User: How can a small helical binder grip a surface made largely of hydrophobic side chains, with polar groups scattered among them? The target is a DUF3227 domain-containing protein from Nitrososphaerota, possibly just one domain of it.

Target: MLDGGEAWGRGDLREALRAILETILGRSCFTALNFHLRKALGEDPITAFLRRPRDFYQALSAFFGESGAAVTFKIICGRLILLSGSEELTPDDVYNLLMRDENAARRVIIEMLEKLVGEKVR

Starting binder: MLEELKRLLERMERAKREGDFEEAVRVAEAVAELTRSQLLRELVVRLKEARGDPKKFREAARFIIQVVRQIIEAEEALES

Computed backbone of the complex, before any changes:
């Protein structure tokens, strides 16, 4: 909500997420996503993903359609789960949580990124 | 790469319109290789799974076409 030291203000989390998205999408598709979603969201899409993930999803849905957005979001979640070692979660769990409770989904996504970044620091 | 993506887009649109499953798959694979995109590789799998199902074929092809169009649009807008 507020940006006073929140996770979306942490450069290490944003860069980890950016790297994951670039790997999943490839350079050309990441460029397209970034271009279109920046226009739709009015801010950096990586920041928006961490701050307001449901708005990110809606912007994704506007350009890929509902089915395409769901597929893309679940692929992103699957990579986050794998890299963070969050074996208790599935991509469907994160997707359903996003639809039900944005704040809870945001916390889960941030926790996965924190775990991923913390492992690299060690 | 932009001009090749435009040519592949035209082929994909034609394959979808004509119901040419084998051409659609060939084009989709070429797009995935050219872009080096895991997303597009997964979309090729979805397209292949639509064999024998015209409705699923059109839906899968449409999504690939949408992604390619957005890449072309973004690349054209960002050329300086």

Expert: It has to match the surface's shape without burying polar groups that lack partners. This 80-residue minibinder approaches the target's helices mainly with its own third and fourth helices. All structures and binding effects here are computed, not measured. Each variant is compared with the template, the best design so far.

User: Determine whether binding rises after mutating glutamate 42 to leucine and isoleucine 71 to glutamine.

Expert: No, predicted binding falls sharply. In the template, Glu42 on helix 3 touches target Ile75, and Ile71 on helix 4 lies against target Ser28 and Cys29. The variant cannot be placed reliably. A polar amide may suit Ile71's spot poorly, but either mutation could be responsible.

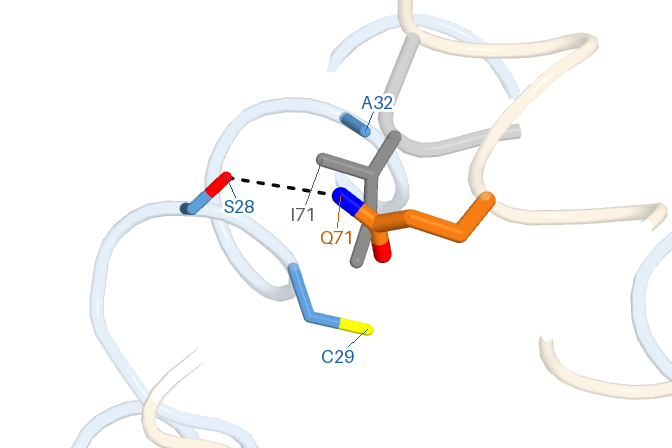
Isoleucine 71 to glutamine near target Ser28, Cys29 and Ala32, with the old side chain gray, the new one orange and target residues blue. Dashes in these pictures mark polar contacts in a single prediction; only those that persist from model to model count as bonds in the text.

User: What's the binding verdict on alanine 74 to glutamine?

Expert: Unfavorable: weaker predicted binding. The methyl of Ala74, on helix 4, nestles against target Ala32 and Phe35. Glutamine leaves the binding position uncertain, plausibly because it is too long and polar for that space.

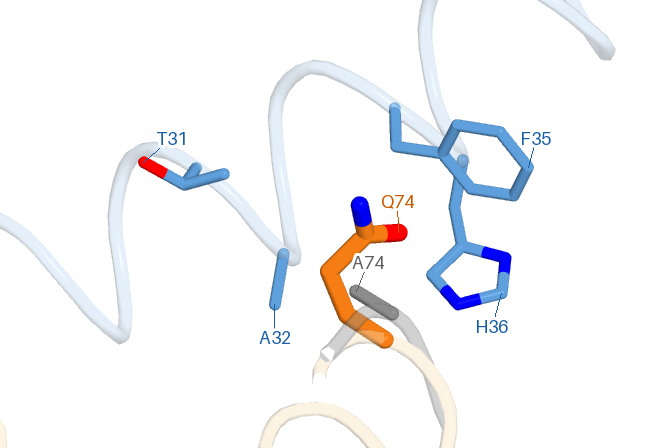
Alanine 74 to glutamine near target Thr31, Ala32, Phe35 and His36.

User: What happens to binding with phenylalanine 63 to tyrosine and glutamate 73 to glutamine?

Expert: It likely stays put. Both are on helix 4. Tyr63 keeps the ring's contacts with target Phe64 and Gly68, reaches target Val71, and hydrogen-bonds to the target's Thr72 and Gly68 backbone. Gln73 touches target His36 as glutamate does. The new bonds may only repay the cost of taking a hydroxyl out of water. The template stays.

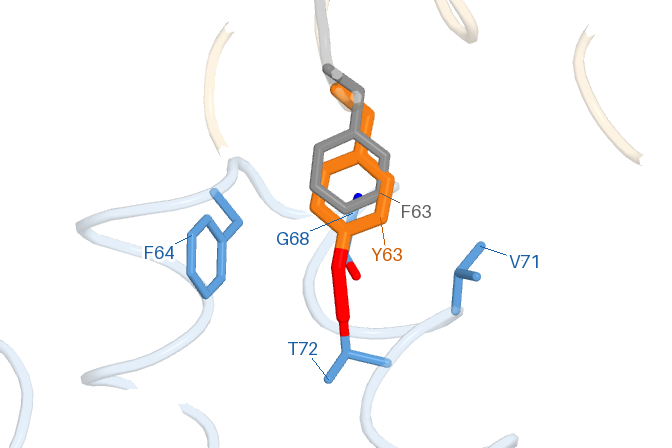
Phenylalanine 63 to tyrosine near target Phe64, Gly68, Val71 and Thr72.

User: Does binding rise after leucine 78 to glutamine?

Expert: No, it is predicted to fall. Leu78, near the end of helix 4, rests against target Phe35. The variant has no dependable modelled arrangement, but an amide is probably a poorer partner for that ring.

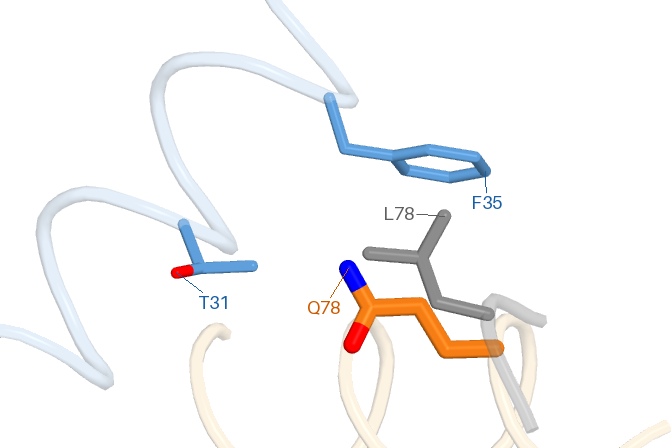
Leucine 78 to glutamine near target Thr31 and Phe35.

User: What's the verdict on leucine 39 to phenylalanine with glutamate 42 to glutamine?

Expert: Favorable: stronger predicted binding. Leu39, early in helix 3, touches target Leu25 and makes a backbone hydrogen bond with target Ile24. Phe39 keeps both and spreads across the target's Ile24, Thr72 and Ile75. Gln42 still meets target Ile75, now without a charge. Fuller hydrophobic packing is a plausible cause, though the mutations' effects are not separated. Both enter the template.

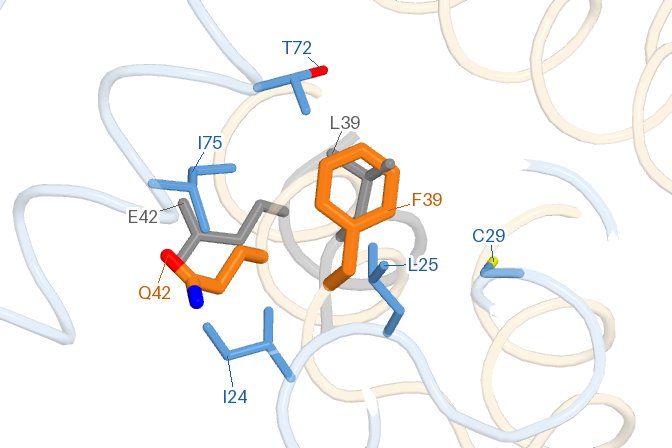
Leucine 39 to phenylalanine and glutamate 42 to glutamine near target Ile24, Leu25, Cys29, Thr72 and Ile75.

User: What happens with isoleucine 71 to valine and alanine 77 to glycine?

Expert: Binding likely drops steeply. Both mutations trim helix 4, where Ile71 meets target Ser28 and Cys29 and Ala77 meets target Phe35. No trustworthy complex emerges. Valine may leave a gap, and glycine may loosen the helix.

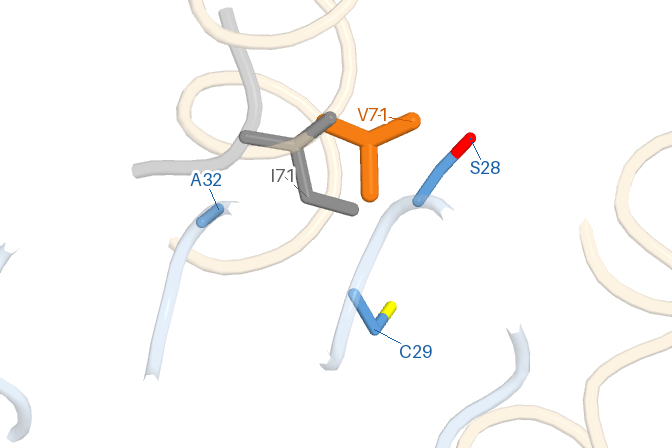
Isoleucine 71 to valine near target Ser28, Cys29 and Ala32.

User: Determine whether binding rises after leucine 40 to proline.

Expert: No, it falls heavily in the prediction. Leu40 on helix 3 touches target Cys29, and the variant finds no convincing fit. Proline lacks a backbone NH and may distort the stretch where the binder's Gln38 and Phe39 hydrogen-bond to target Ile24.

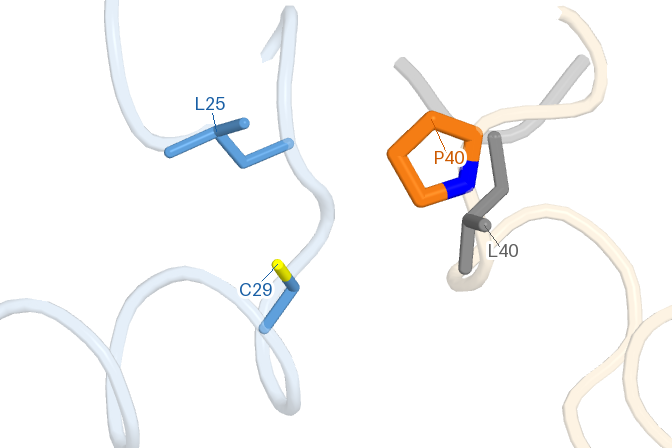
Leucine 40 to proline near target Leu25 and Cys29.

User: What's the verdict on phenylalanine 63 to histidine?

Expert: Favorable: much stronger predicted binding. Like the binder's Phe63 in the current template, His63 contacts target Phe64, Gly68 and Val71. It adds a hydrogen bond to target Thr72, while binder Gln66 loses one to the backbone of target Phe63. Tyrosine also bonds to Thr72 without its variant gaining, so the bond alone is an incomplete explanation. The compact histidine ring may make it with less strain. His63 joins the template.

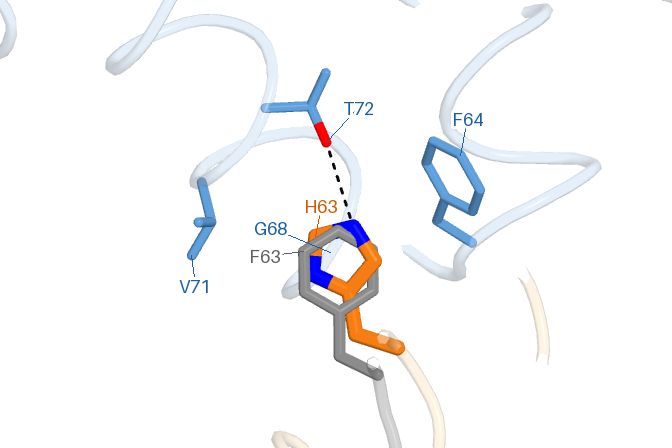
Phenylalanine 63 to histidine near target Phe64, Gly68, Val71 and Thr72.

User: What happens to binding in the alanine 74 to tyrosine variant?

Expert: It likely goes far down. Tyr74 keeps alanine's contacts with target Ala32 and Phe35 and adds target Thr31. However, the binder's Ala77 and Leu78 leave Phe35, and its Gln38 loses the backbone bond to target Ile24. His63 gains a bond to the target's Gly68 backbone, but the bulky tyrosine seems to lever the binder out of place.

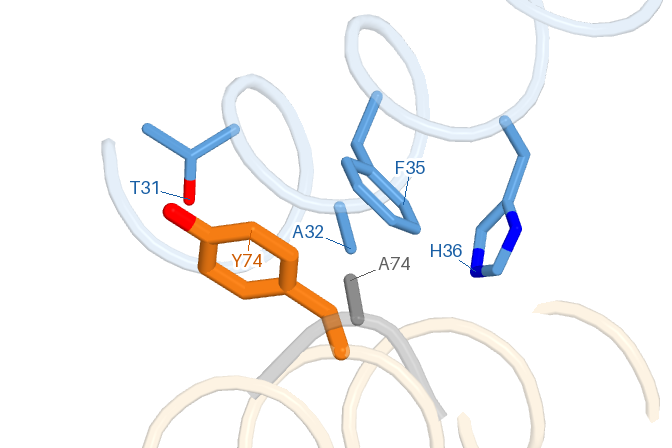
Alanine 74 to tyrosine near target Thr31, Ala32, Phe35 and His36.

User: Does binding rise after phenylalanine 39 to leucine and arginine 46 to tyrosine?

Expert: No, the prediction is a large fall. Leu39 keeps its backbone bond and its contact with target Leu25, and reaches target Phe64, but gives up packing against the target's Ile24, Thr72 and Ile75. Further along helix 3, Tyr46 still touches target Val71 but lacks arginine's hydrogen bond to target Ser67. Binder His63 also loses target Val71 and Thr72. This fits a need for the ring at 39, though Tyr46 may share the blame.

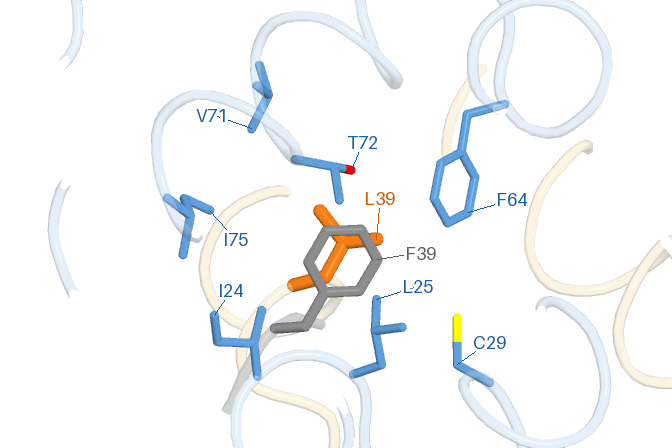
Phenylalanine 39 to leucine near target Ile24, Leu25, Thr72 and Ile75.

User: What's the verdict on glutamine 70 to leucine?

Expert: Favorable: binding is expected to strengthen. Gln70, on helix 4, lies against target His36 and Phe63, with its backbone hydrogen-bonded to His36. Leucine preserves all this and reaches target Phe64, while binder Ile71 gains contact with target Ala32. This aromatic cluster apparently prefers hydrocarbon to an amide. Leu70 is carried forward.

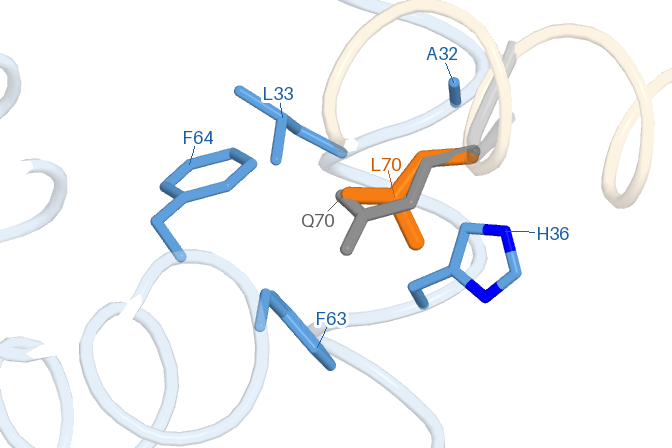
Glutamine 70 to leucine near target His36, Phe63 and Phe64.

User: What happens with glutamine 38 to arginine and leucine 43 to serine?

Expert: Binding likely declines sharply. Arg38, at the start of helix 3, keeps glutamine's contacts with target Ile24 but brings a positive charge near target Arg79. Leu43 grazes target Val71 and Ile75, whereas serine makes no lasting contact, and binder His63 loses Val71. Charge repulsion and lost hydrophobic support could both contribute.

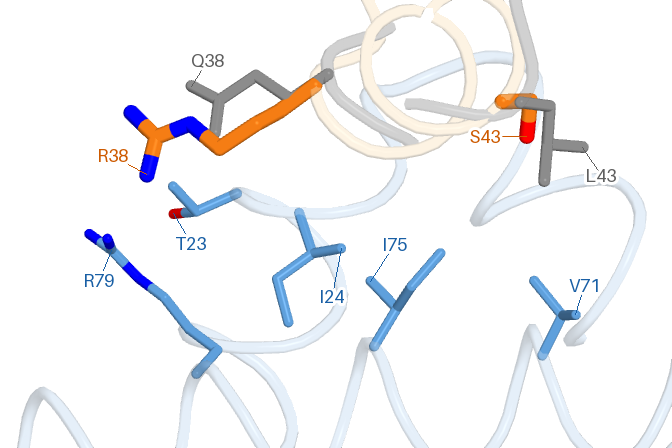
Glutamine 38 to arginine and leucine 43 to serine near target Ile24, Val71, Ile75 and Arg79.

User: Determine whether binding rises after alanine 74 to isoleucine and leucine 78 to alanine.

Expert: No, modelled binding falls a long way. Ile74 keeps target Ala32 but trades target Phe35 for Ser28 and Thr31. Ala78 loses leucine's now faint contact with target Thr31. The binder shifts, gaining contacts with target Ser67 and Cys29, while its Ser37, Gln38 and Phe39 lose their hydrogen bonds to the backbone of target Leu25 and Ile24. Crowding at 74 would fit the glutamine and tyrosine results, though Ala78 may also matter.

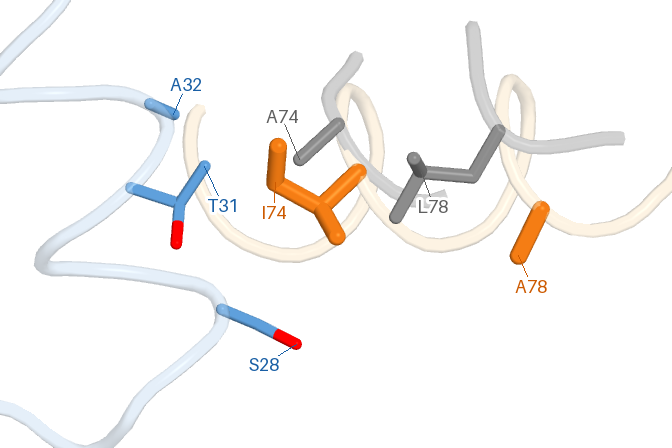
Alanine 74 to isoleucine and leucine 78 to alanine near target Ser28, Thr31 and Ala32, with the old binder laid onto the new pose.

User: What's the verdict on glutamate 75 to lysine?

Expert: Indifferent: no real predicted change. Either side chain only brushes target Ser28 from helix 4, so reversing the charge probably matters little there. The template keeps glutamate.

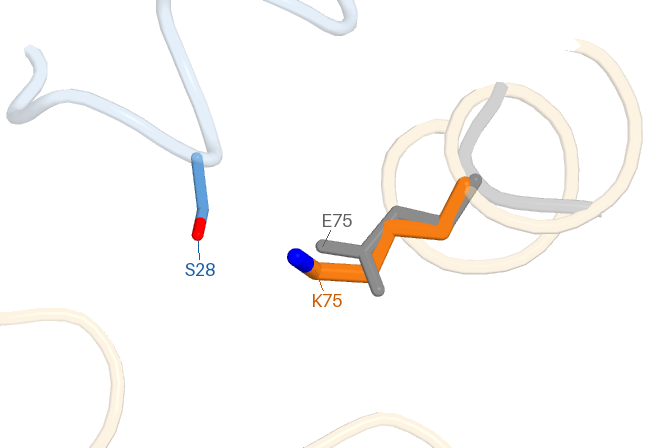
Glutamate 75 to lysine near target Ser28.

User: What happens with phenylalanine 39 to threonine and glutamate 59 to serine?

Expert: Binding likely plunges. The template's Phe39 covers target Ile24, Leu25, Cys29, Thr72 and Ile75, while Glu59 on helix 4 just skims target Ser67. The variant's placement is unresolved. Small, polar threonine leaving that hydrophobic patch unfilled is the likelier cause, though it is not tested alone.

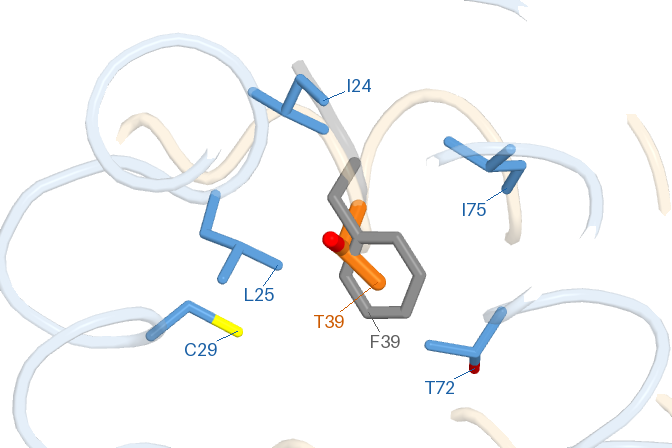
Phenylalanine 39 to threonine near target Ile24, Leu25, Cys29, Thr72 and Ile75, with the variant laid onto the earlier design's pose.

User: Does binding rise after glutamate 73 to aspartate?

Expert: No, it stays flat in the prediction. Both acids make only glancing contact with target His36, so their length seems unimportant. The template is unchanged.

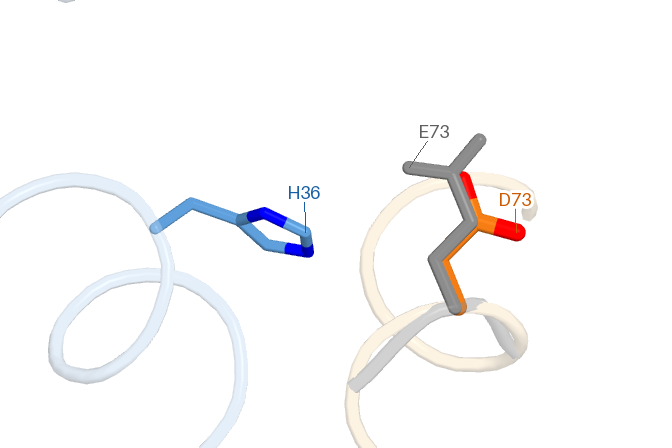
Glutamate 73 to aspartate near target His36.

User: What's the verdict on glutamine 38 to methionine with valine 67 to serine?

Expert: Unfavorable: much weaker predicted binding. Met38 loses glutamine's packing and backbone bond with target Ile24 and merely grazes target Thr23. On helix 4, Val67 sits against target Phe64, whereas serine only skirts that ring and target Cys29. Binder Leu70 loses its bond to target His36, and Ile71 leaves target Ser28 and Ala32. New contacts with target Ser67 and Ser28 apparently cannot offset loosening along both helices, and neither mutation can be singled out.

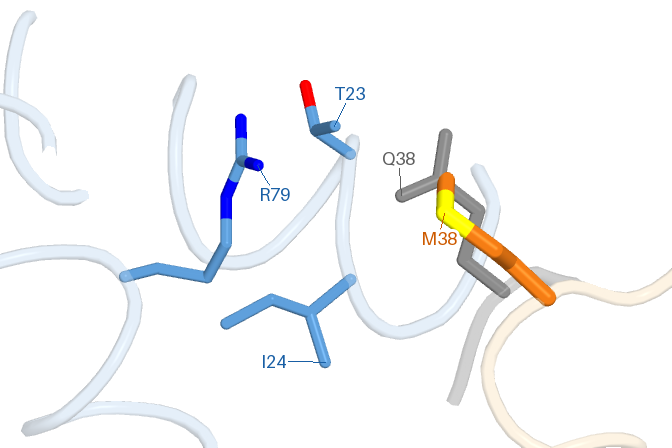
Glutamine 38 to methionine near target Thr23, Ile24 and Arg79.

User: Which design is best overall, and what does this target want?

Expert: The best carries leucine 39 to phenylalanine, glutamate 42 to glutamine, phenylalanine 63 to histidine and glutamine 70 to leucine. Its interface is confidently modelled, and it is predicted to bind far better than the start.

Final binder: MLEELKRLLERMERAKREGDFEEAVRVAEAVAELTRSQFLRQLVVRLKEARGDPKKFREAARHIIQVVRLIIEAEEALES

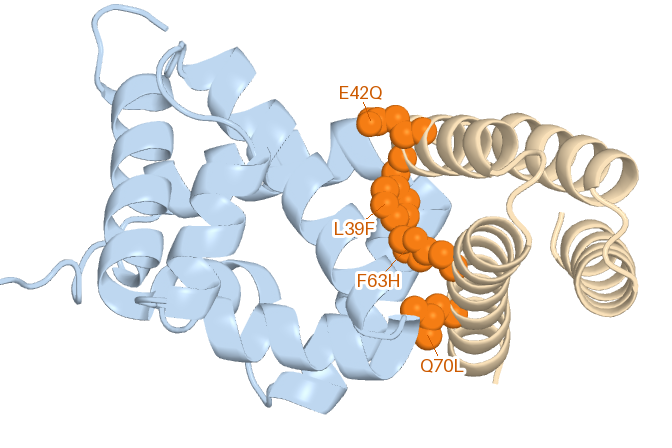
The final complex, with the target pale blue, the binder pale orange and side chains that differ from the start as orange spheres.

The predictions favor a binder whose residues 37 to 39 hydrogen-bond to the backbone of target Ile24 and Leu25, with phenylalanine at 39 filling the adjoining hydrophobic patch. On helix 4, they favor histidine at 63 beside target Thr72, leucine at 70 against the target's aromatic cluster, and little more than a methyl at 74. Binder Val67, Ile71 and Ala77 appear worth keeping, though they are changed only in pairs, as does the hydrophobic Leu78. Positions 73 and 75 tolerate the polar swaps tried.

They disfavor bulk at 74, proline at 40 and, less certainly, smaller or polar replacements for the hydrophobic contacts and positive charge near target Arg79. Added contacts seem to help only when the rest of the interface stays seated.